# A nanobody against a bacterial DUF2132 protein

A tryptophan on one helix, with a proline in a nearby loop, marks the site of interest on our target, a bacterial DUF2132 domain-containing protein. What should a nanobody set against them? All structures and effects on binding here come from computation, not experiment.

Target: MYNQDPQHGITLEKMLTDLVDHFGWEELARRIPIKCFSNDPSIKSSLTFLRRTPWARAQVEQLDARMRR

Starting nanobody: QVQLVESGGGSVQAGGSLRLSCAASGRTSSLRAMAWFRQAPGKERENVAVIMLLFGNTYYAESVKGRFTISRDNAKNTVYLQMNSLKPEDTAVYYCAAFEWFDPNMGEPNDNSYWGQGTQVTVSS

Co-folded model of the target and the binder:
């Protein structure tokens, strides 16, 4: 079945929300060291940065994929 | 507070390989990532590869994926860029960078980033 991708249909916002729920902001910042995860973190500000920053978005996507397995 | 020293640049013919090294010294315990950037004449500095120092996750720009490999020597605070299958388009000054955090000004020196002086890589056809 070609639709067994653990991230099928999942938005960046959903990925980030689930990671924050799982790890909390402090642990997430330790794993992916971007300023918006450390300084006044919020879903909104983090999405803004991630949408503009391919390497950071890739780190979020990789971590989310590992979490869903 | 952190000093970065690059080495390994030079000239090579297309299809060839080079290995860049970046040694970090000083107060390195606060570093969370190291990266390679490059700047070709008349272009903005661009990220080439990143390695997260705690967990070893990597990132590569699409233009170098499959050809370049970033790695680190855990004992020496040294990061490498193995560049294979080099193309004339890879000609640039390559900069090592180290980060406590990444921010919107990524690619420019600031209070949470450290930069080497750059090493020239020239790929002739």
């Amino acid at each position: 079945m070609y639709n067994q991708d653990p991230q099928h249909g999942i938005t960046l916002e959903k990925m980030l929300t689930d990671l924050v729920d799982h790890f909390g902001w402090e642990e997430l910042a330790r794993r992916i060291p971007i300023k918006c995860f450390s300084n006044d973190p919020s879903i909104k500000s983090s999405l803004t940065f991630l949408r503009r920053t391919p390497w950071a978005r890739a780190q979020v996507e990789q971590l989310d994929a590992r979490m869903r397995r | 507070q952190v000093q970065l020293v690059e080495s390994g640049g030079g000239s090579v013919q297309a299809g060839g390989s080079l290995r860049l090294s970046c040694a970090a010294s000083g107060r390195t315990s606060s570093l969370r990532a190291m990266a390679w950037f490059r700047q070709a004449p008349g272009k903005e500095r661009e990220n080439v590869a990143v390695i997260m120092l705690l967990f070893g996750n990597t990132y590569y720009a699409e233009s170098v994926k499959g050809r370049f490999t970033i790695s680190r020597d855990n004992a020496k605070n040294t990061v490498y860029l193995q560049m294979n299958s080099l193309k004339p388009e890879d000609t640039a000054v390559y900069y090592c960078a180290a980060f406590e955090w990444f921010d919107p000004n990524m690619g420019e020196p600031n209070d949470n980033s450290y930069w080497g002086q750059g090493t020239q890589v020239t790929v002739s056809s």

Both chains are numbered sequentially, without an antibody numbering scheme. Every replacement is in the binder, and each mutant is compared with the current lead, initially the starting nanobody.

## 1. L54N, F55V, Y59F

Problem. In CDR2, L54, F55 and Y59 rest against target R30, R31 and W55, respectively. Do L54N, F55V and Y59F tighten or loosen binding?

Solution. They loosen it, by prediction. No reliable pose emerges, so the cause is unresolved.

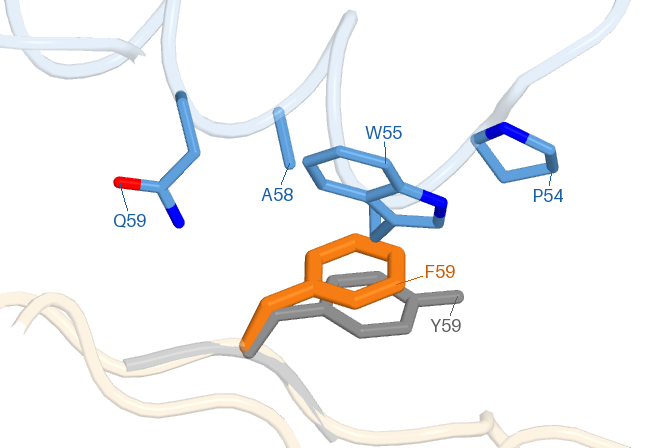
Y59F laid onto the earlier pose near target P54, W55, A58 and Q59, with the old side chain gray, the new orange and the target blue. Throughout, dashed lines are the polar contacts of just the one model drawn; some don't hold up in repeat predictions, and the text doesn't count them.

## 2. L54Y, T58K, F102Y

Problem. Binder L54 meets target R30, and T58 grazes target Q59. In CDR3, F102 lies against target W55 and hydrogen-bonds to target P33, backbone to backbone. Tighter or looser after L54Y, T58K and F102Y?

Solution. Looser, in the model. With the placement uncertain, we cannot blame any one replacement.

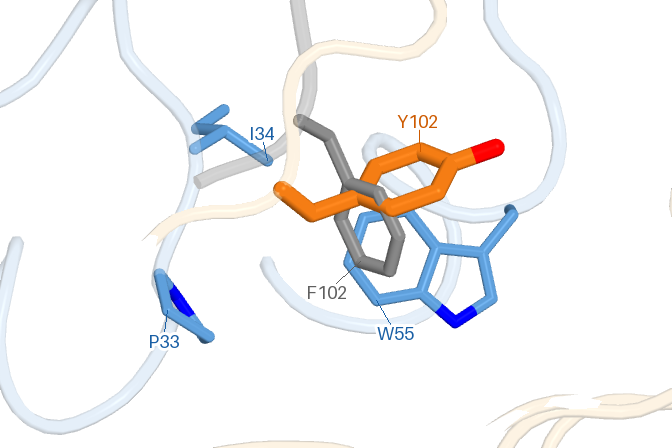
F102Y beside target P33, I34 and W55.

## 3. T58A, Y59D, D103P

Problem. Binder Y59 contacts target W55, while T58 and D103 only brush target Q59 and F49. Do T58A, Y59D and D103P favor binding?

Solution. Predicted binding is about the same, and the lead stays. Lacking a trustworthy pose, we cannot call these positions unimportant.

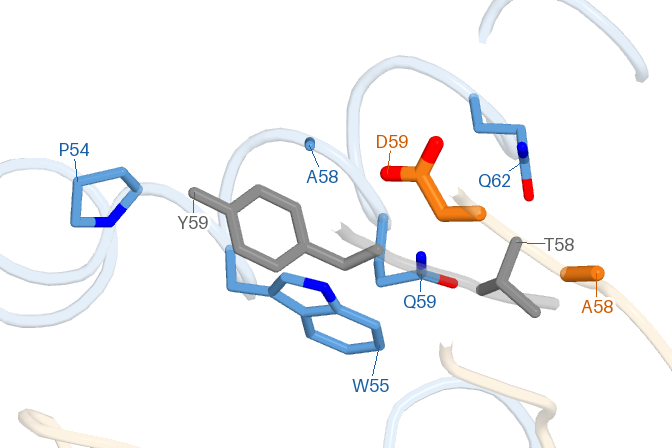
Y59D and T58A near target W55, A58, Q59 and Q62.

## 4. T58Q, D103S

Problem. Take those two glancing contacts again, with target Q59 and F49. Is a T58Q, D103S mutant worth making for tighter binding?

Solution. No, it is predicted to bind worse. There is no dependable pose to explain why.

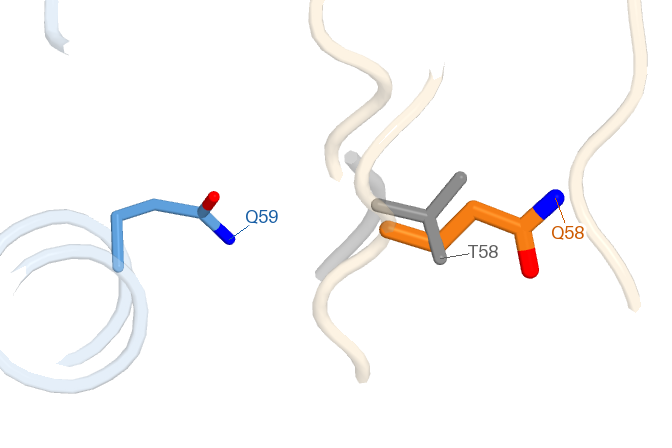
T58Q beside target Q59.

## 5. W101T, F102Y, M106Y

Problem. Binder W101 lies on target I34 and K35, F102 engages target P33 and W55, and M106 has no steady partner. Does the W101T, F102Y, M106Y mutant hold more tightly or more loosely?

Solution. More loosely, we predict, and its position is uncertain. Losing the broad tryptophan ring may matter, but that change is not isolated.

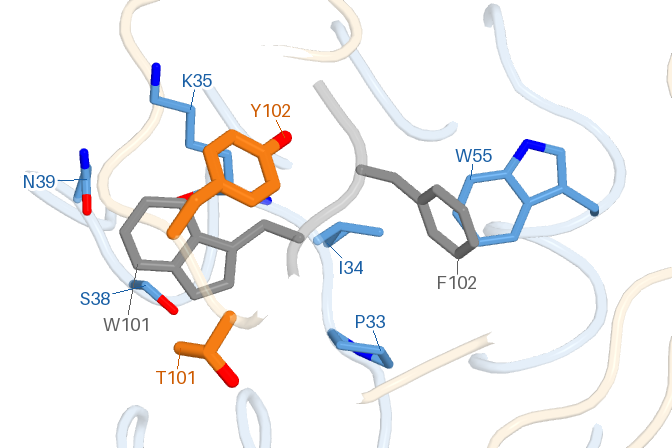
F102Y and W101T laid onto the earlier pose near target P33, I34, K35 and W55.

## 6. D103W

Problem. Binder D103 scarcely reaches target F49. Tighter or looser with D103W alone?

Solution. Computed binding is looser, with no settled pose. The large ring may be hard to accommodate, though no contacts confirm this.

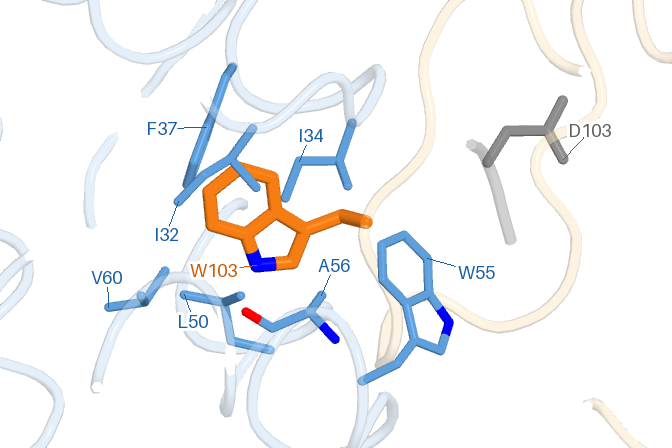
D103W laid onto the earlier pose near target I32, I34, F37, L50 and W55.

## 7. M52F, L54A, F102M

Problem. Binder M52 touches target P33, W55 and Q59; L54 touches target R30; F102 engages target P33 and W55. Do M52F, L54A and F102M favor or disfavor binding?

Solution. They strongly favor predicted binding, and this mutant becomes the lead. F52 and A54 keep their predecessors' partners. M102 retains the backbone bond and the W55 contact while adding packing against P33. Binder W101 gains target A29 and S38, and binder P104 gains target F49. A ring at 52, less bulk at 54 and flexibility at 102 may seat the loops better, but the credit is shared.

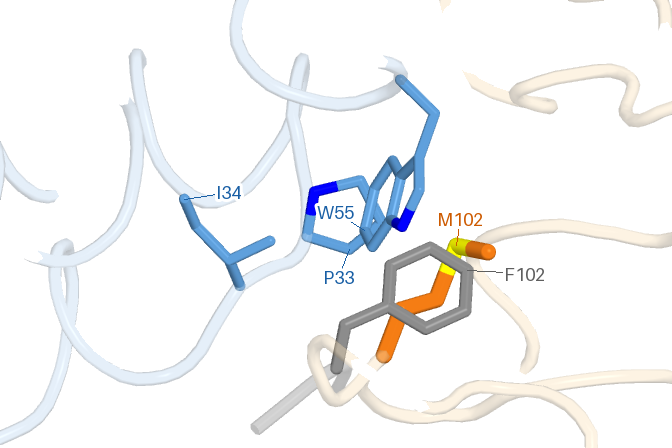
F102M beside target P33, I34 and W55.

## 8. A54Y, P104L, M106F

Problem. Binder A54 meets target R30. P104 rests on target F49 and makes a backbone hydrogen bond to target W55, which M106 also touches. Is an A54Y, P104L, M106F mutant worth making?

Solution. No, expect weaker binding. Y54 and F106 keep the same partners. L104 contacts F49 and target R52 but loses the hydrogen bond, and binder M102 stops packing on target P33. Proline's rigidity may help shape CDR3.

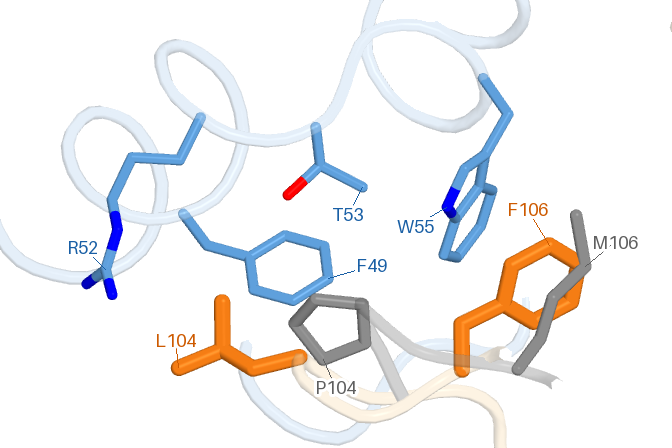
P104L and M106F near target F49, R52, T53 and W55.

## 9. R32V, W101K

Problem. In CDR1, R32 touches target P33. Binder W101 spans target A29, P33, I34, K35 and S38. Does the R32V, W101K mutant bind more tightly or more loosely?

Solution. More loosely, by computation. V32 keeps P33, but K101 touches only K35, a like charge, and binder A54 loses target R30. Binder M102 gains target I34 and binder D103 forms a salt bridge with K35, apparently too little to replace the ring's broad coverage.

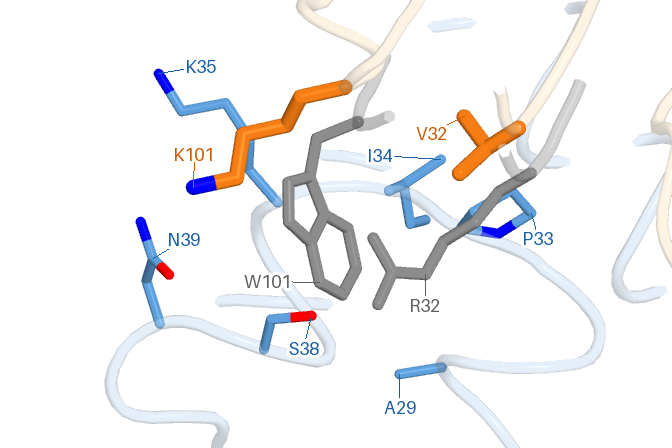
W101K and R32V near target A29, P33, I34, K35 and S38.

## 10. N57S

Problem. Binder N57, in CDR2, hydrogen-bonds to target Q59. Tighter or looser after N57S?

Solution. Tighter in the prediction, so S57 is carried forward. The bond to Q59 persists, so the contacts do not explain the gain. Perhaps the shorter side chain fits more easily.

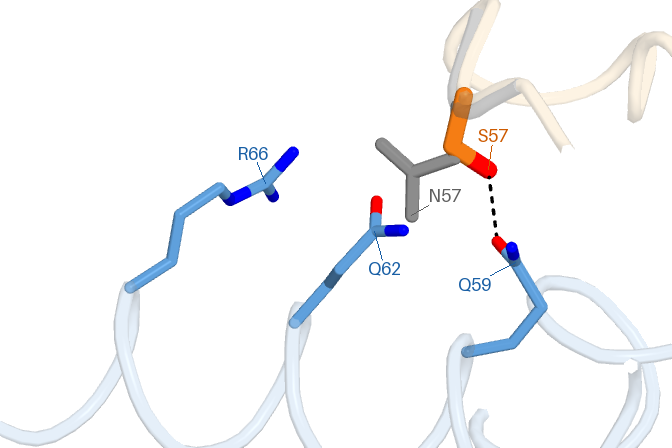
N57S near target Q59, Q62 and R66.

## 11. Y59E, P104I

Problem. Binder Y59 lies against target W55 and A58, and P104 against target F49. Do Y59E and P104I favor or disfavor binding?

Solution. They strongly disfavor it in the model. E59 hydrogen-bonds to target Q59 and Q62, while I104 moves to target R52 and T53. These contacts seem poor compensation for the lost packing, though either replacement could be responsible.

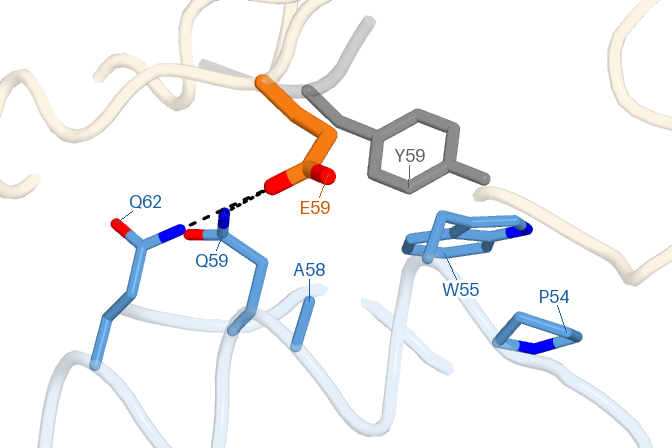
Y59E near target W55, A58, Q59 and Q62.

## 12. F55W, D111E

Problem. Binder F55 touches target R31, while D111 in CDR3 has no steady partner. Is an F55W, D111E mutant worth making?

Solution. Yes, predicted binding is far tighter, and both replacements join the lead. Binder W55 lies against target R31, Q59, Q62, L63 and R66. It hydrogen-bonds to the R31 backbone, and its own backbone bonds to R66. Binder A54 gains R31, and binder S57 bonds to Q62. Tryptophan offers a wider ring and an NH donor that phenylalanine lacks. Since E111 makes no steady contact, F55W is the likelier cause, though it is not tested alone.

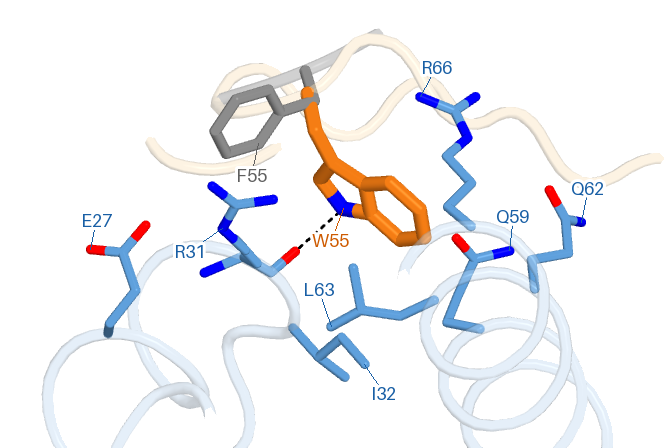
F55W among target R31, Q59, Q62, L63 and R66.

## 13. R32S, F52L, T58Y

Problem. Binder R32 and F52 share target P33, and F52 also meets target W55 and Q59. The binder's T58 backbone bonds to target Q59 and Q62. Do R32S, F52L and T58Y tighten or loosen binding?

Solution. They loosen predicted binding greatly, leaving no reliable pose. Reduced coverage of P33 is one possible reason.

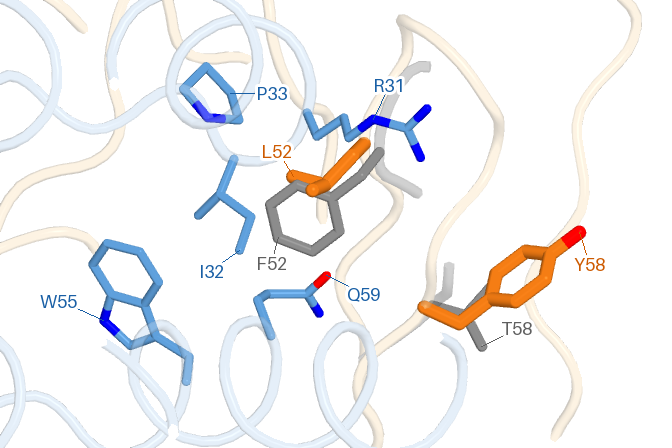
F52L and T58Y near target P33, W55 and Q59.

## 14. L31V

Problem. Binder L31, in CDR1, has no lasting target contact. Tighter or looser after L31V?

Solution. Neither, really, by prediction, and the lead is unchanged. V31 also lacks a steady partner, which probably explains the indifference.

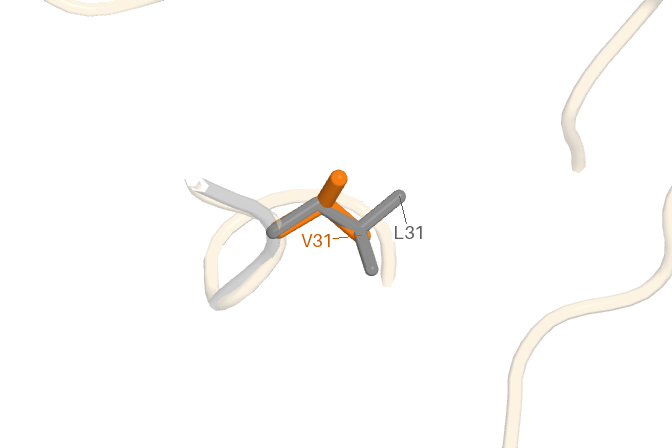
L31V, with no target residue close enough to draw.

## 15. A54N, W55M

Problem. Binder A54 touches target R30 and R31, and binder W55 reaches target R31, Q59, Q62, L63 and R66. Do A54N and W55M favor or disfavor binding?

Solution. Modelled binding falls sharply. N54 touches R30 and bonds to its backbone but loses R31. M55 keeps the backbone bond to R66, yet packs only against R31, Q62 and L63 and lacks the bond to R31. Binder S57 also loses its bond to Q62. Methionine probably cannot supply the ring's breadth or its donor, although A54N may contribute.

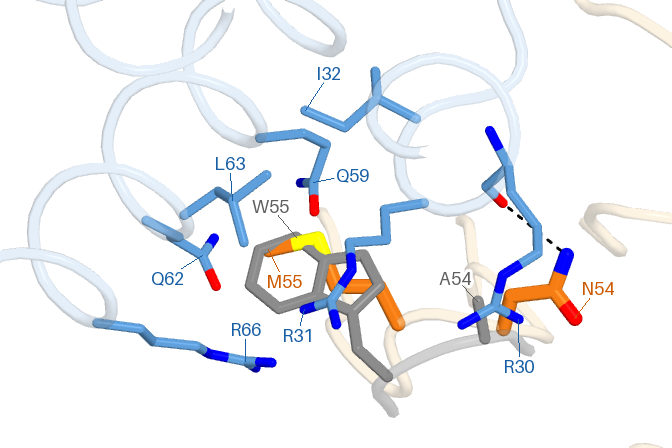
W55M and A54N near target R30, R31, Q62, L63 and R66.

## 16. R32K, M102V

Problem. Binder R32 touches target P33. M102 packs against target P33 and W55 and holds the backbone bond to P33. Is an R32K, M102V mutant worth making?

Solution. No, it is predicted to bind far worse, with no dependable pose. Short, branched valine may fit poorly where methionine lies, but R32K is not excluded.

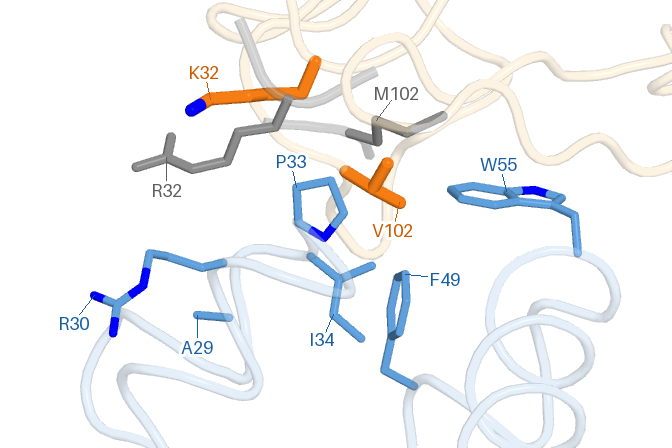
M102V and R32K near target P33, I34 and W55.

## What does this target want?

The best design is mutant 12, carrying M52F, L54A, F55W, N57S, F102M and D111E. Its interface is confidently modelled, and its predicted binding far exceeds the start's.

Final nanobody: QVQLVESGGGSVQAGGSLRLSCAASGRTSSLRAMAWFRQAPGKERENVAVIFLAWGSTYYAESVKGRFTISRDNAKNTVYLQMNSLKPEDTAVYYCAAFEWMDPNMGEPNENSYWGQGTQVTVSS

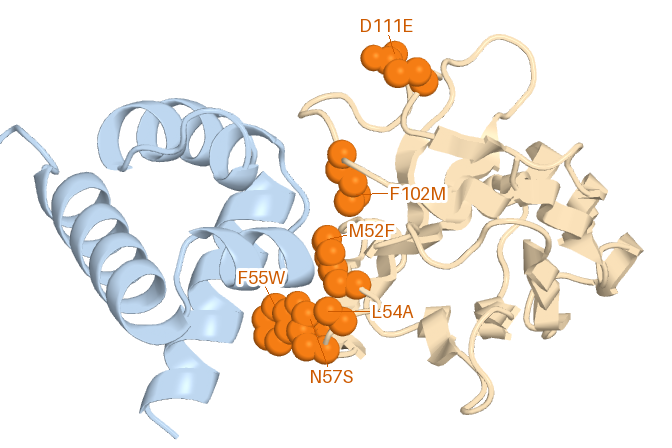
The final complex, target pale blue and binder pale orange, with side chains that differ from the start as orange spheres.

The predictions favor surrounding target P33 and W55 with largely nonpolar surfaces: an aromatic ring at binder 52 and flexible methionine at 102, whose backbone bonds to P33. Binder R32 adds to the cover on P33, while Y59, P104 and M106 flank the target's tryptophan.

They also favor two binder tryptophans, W101 across the target's A29 to S38 patch and W55 between target R31 and the helix bearing Q59 to R66. Small residues suit the neighboring binder positions: alanine at 54, and serine at 57, which joins the T58 backbone in bonding to target Q59 and Q62.

They discourage tryptophan at binder 103 and, less certainly because those replacements come in groups, shrinking either interface tryptophan, enlarging A54, or replacing R32 or P104. New polar bonds do not appear to repay lost packing at this site.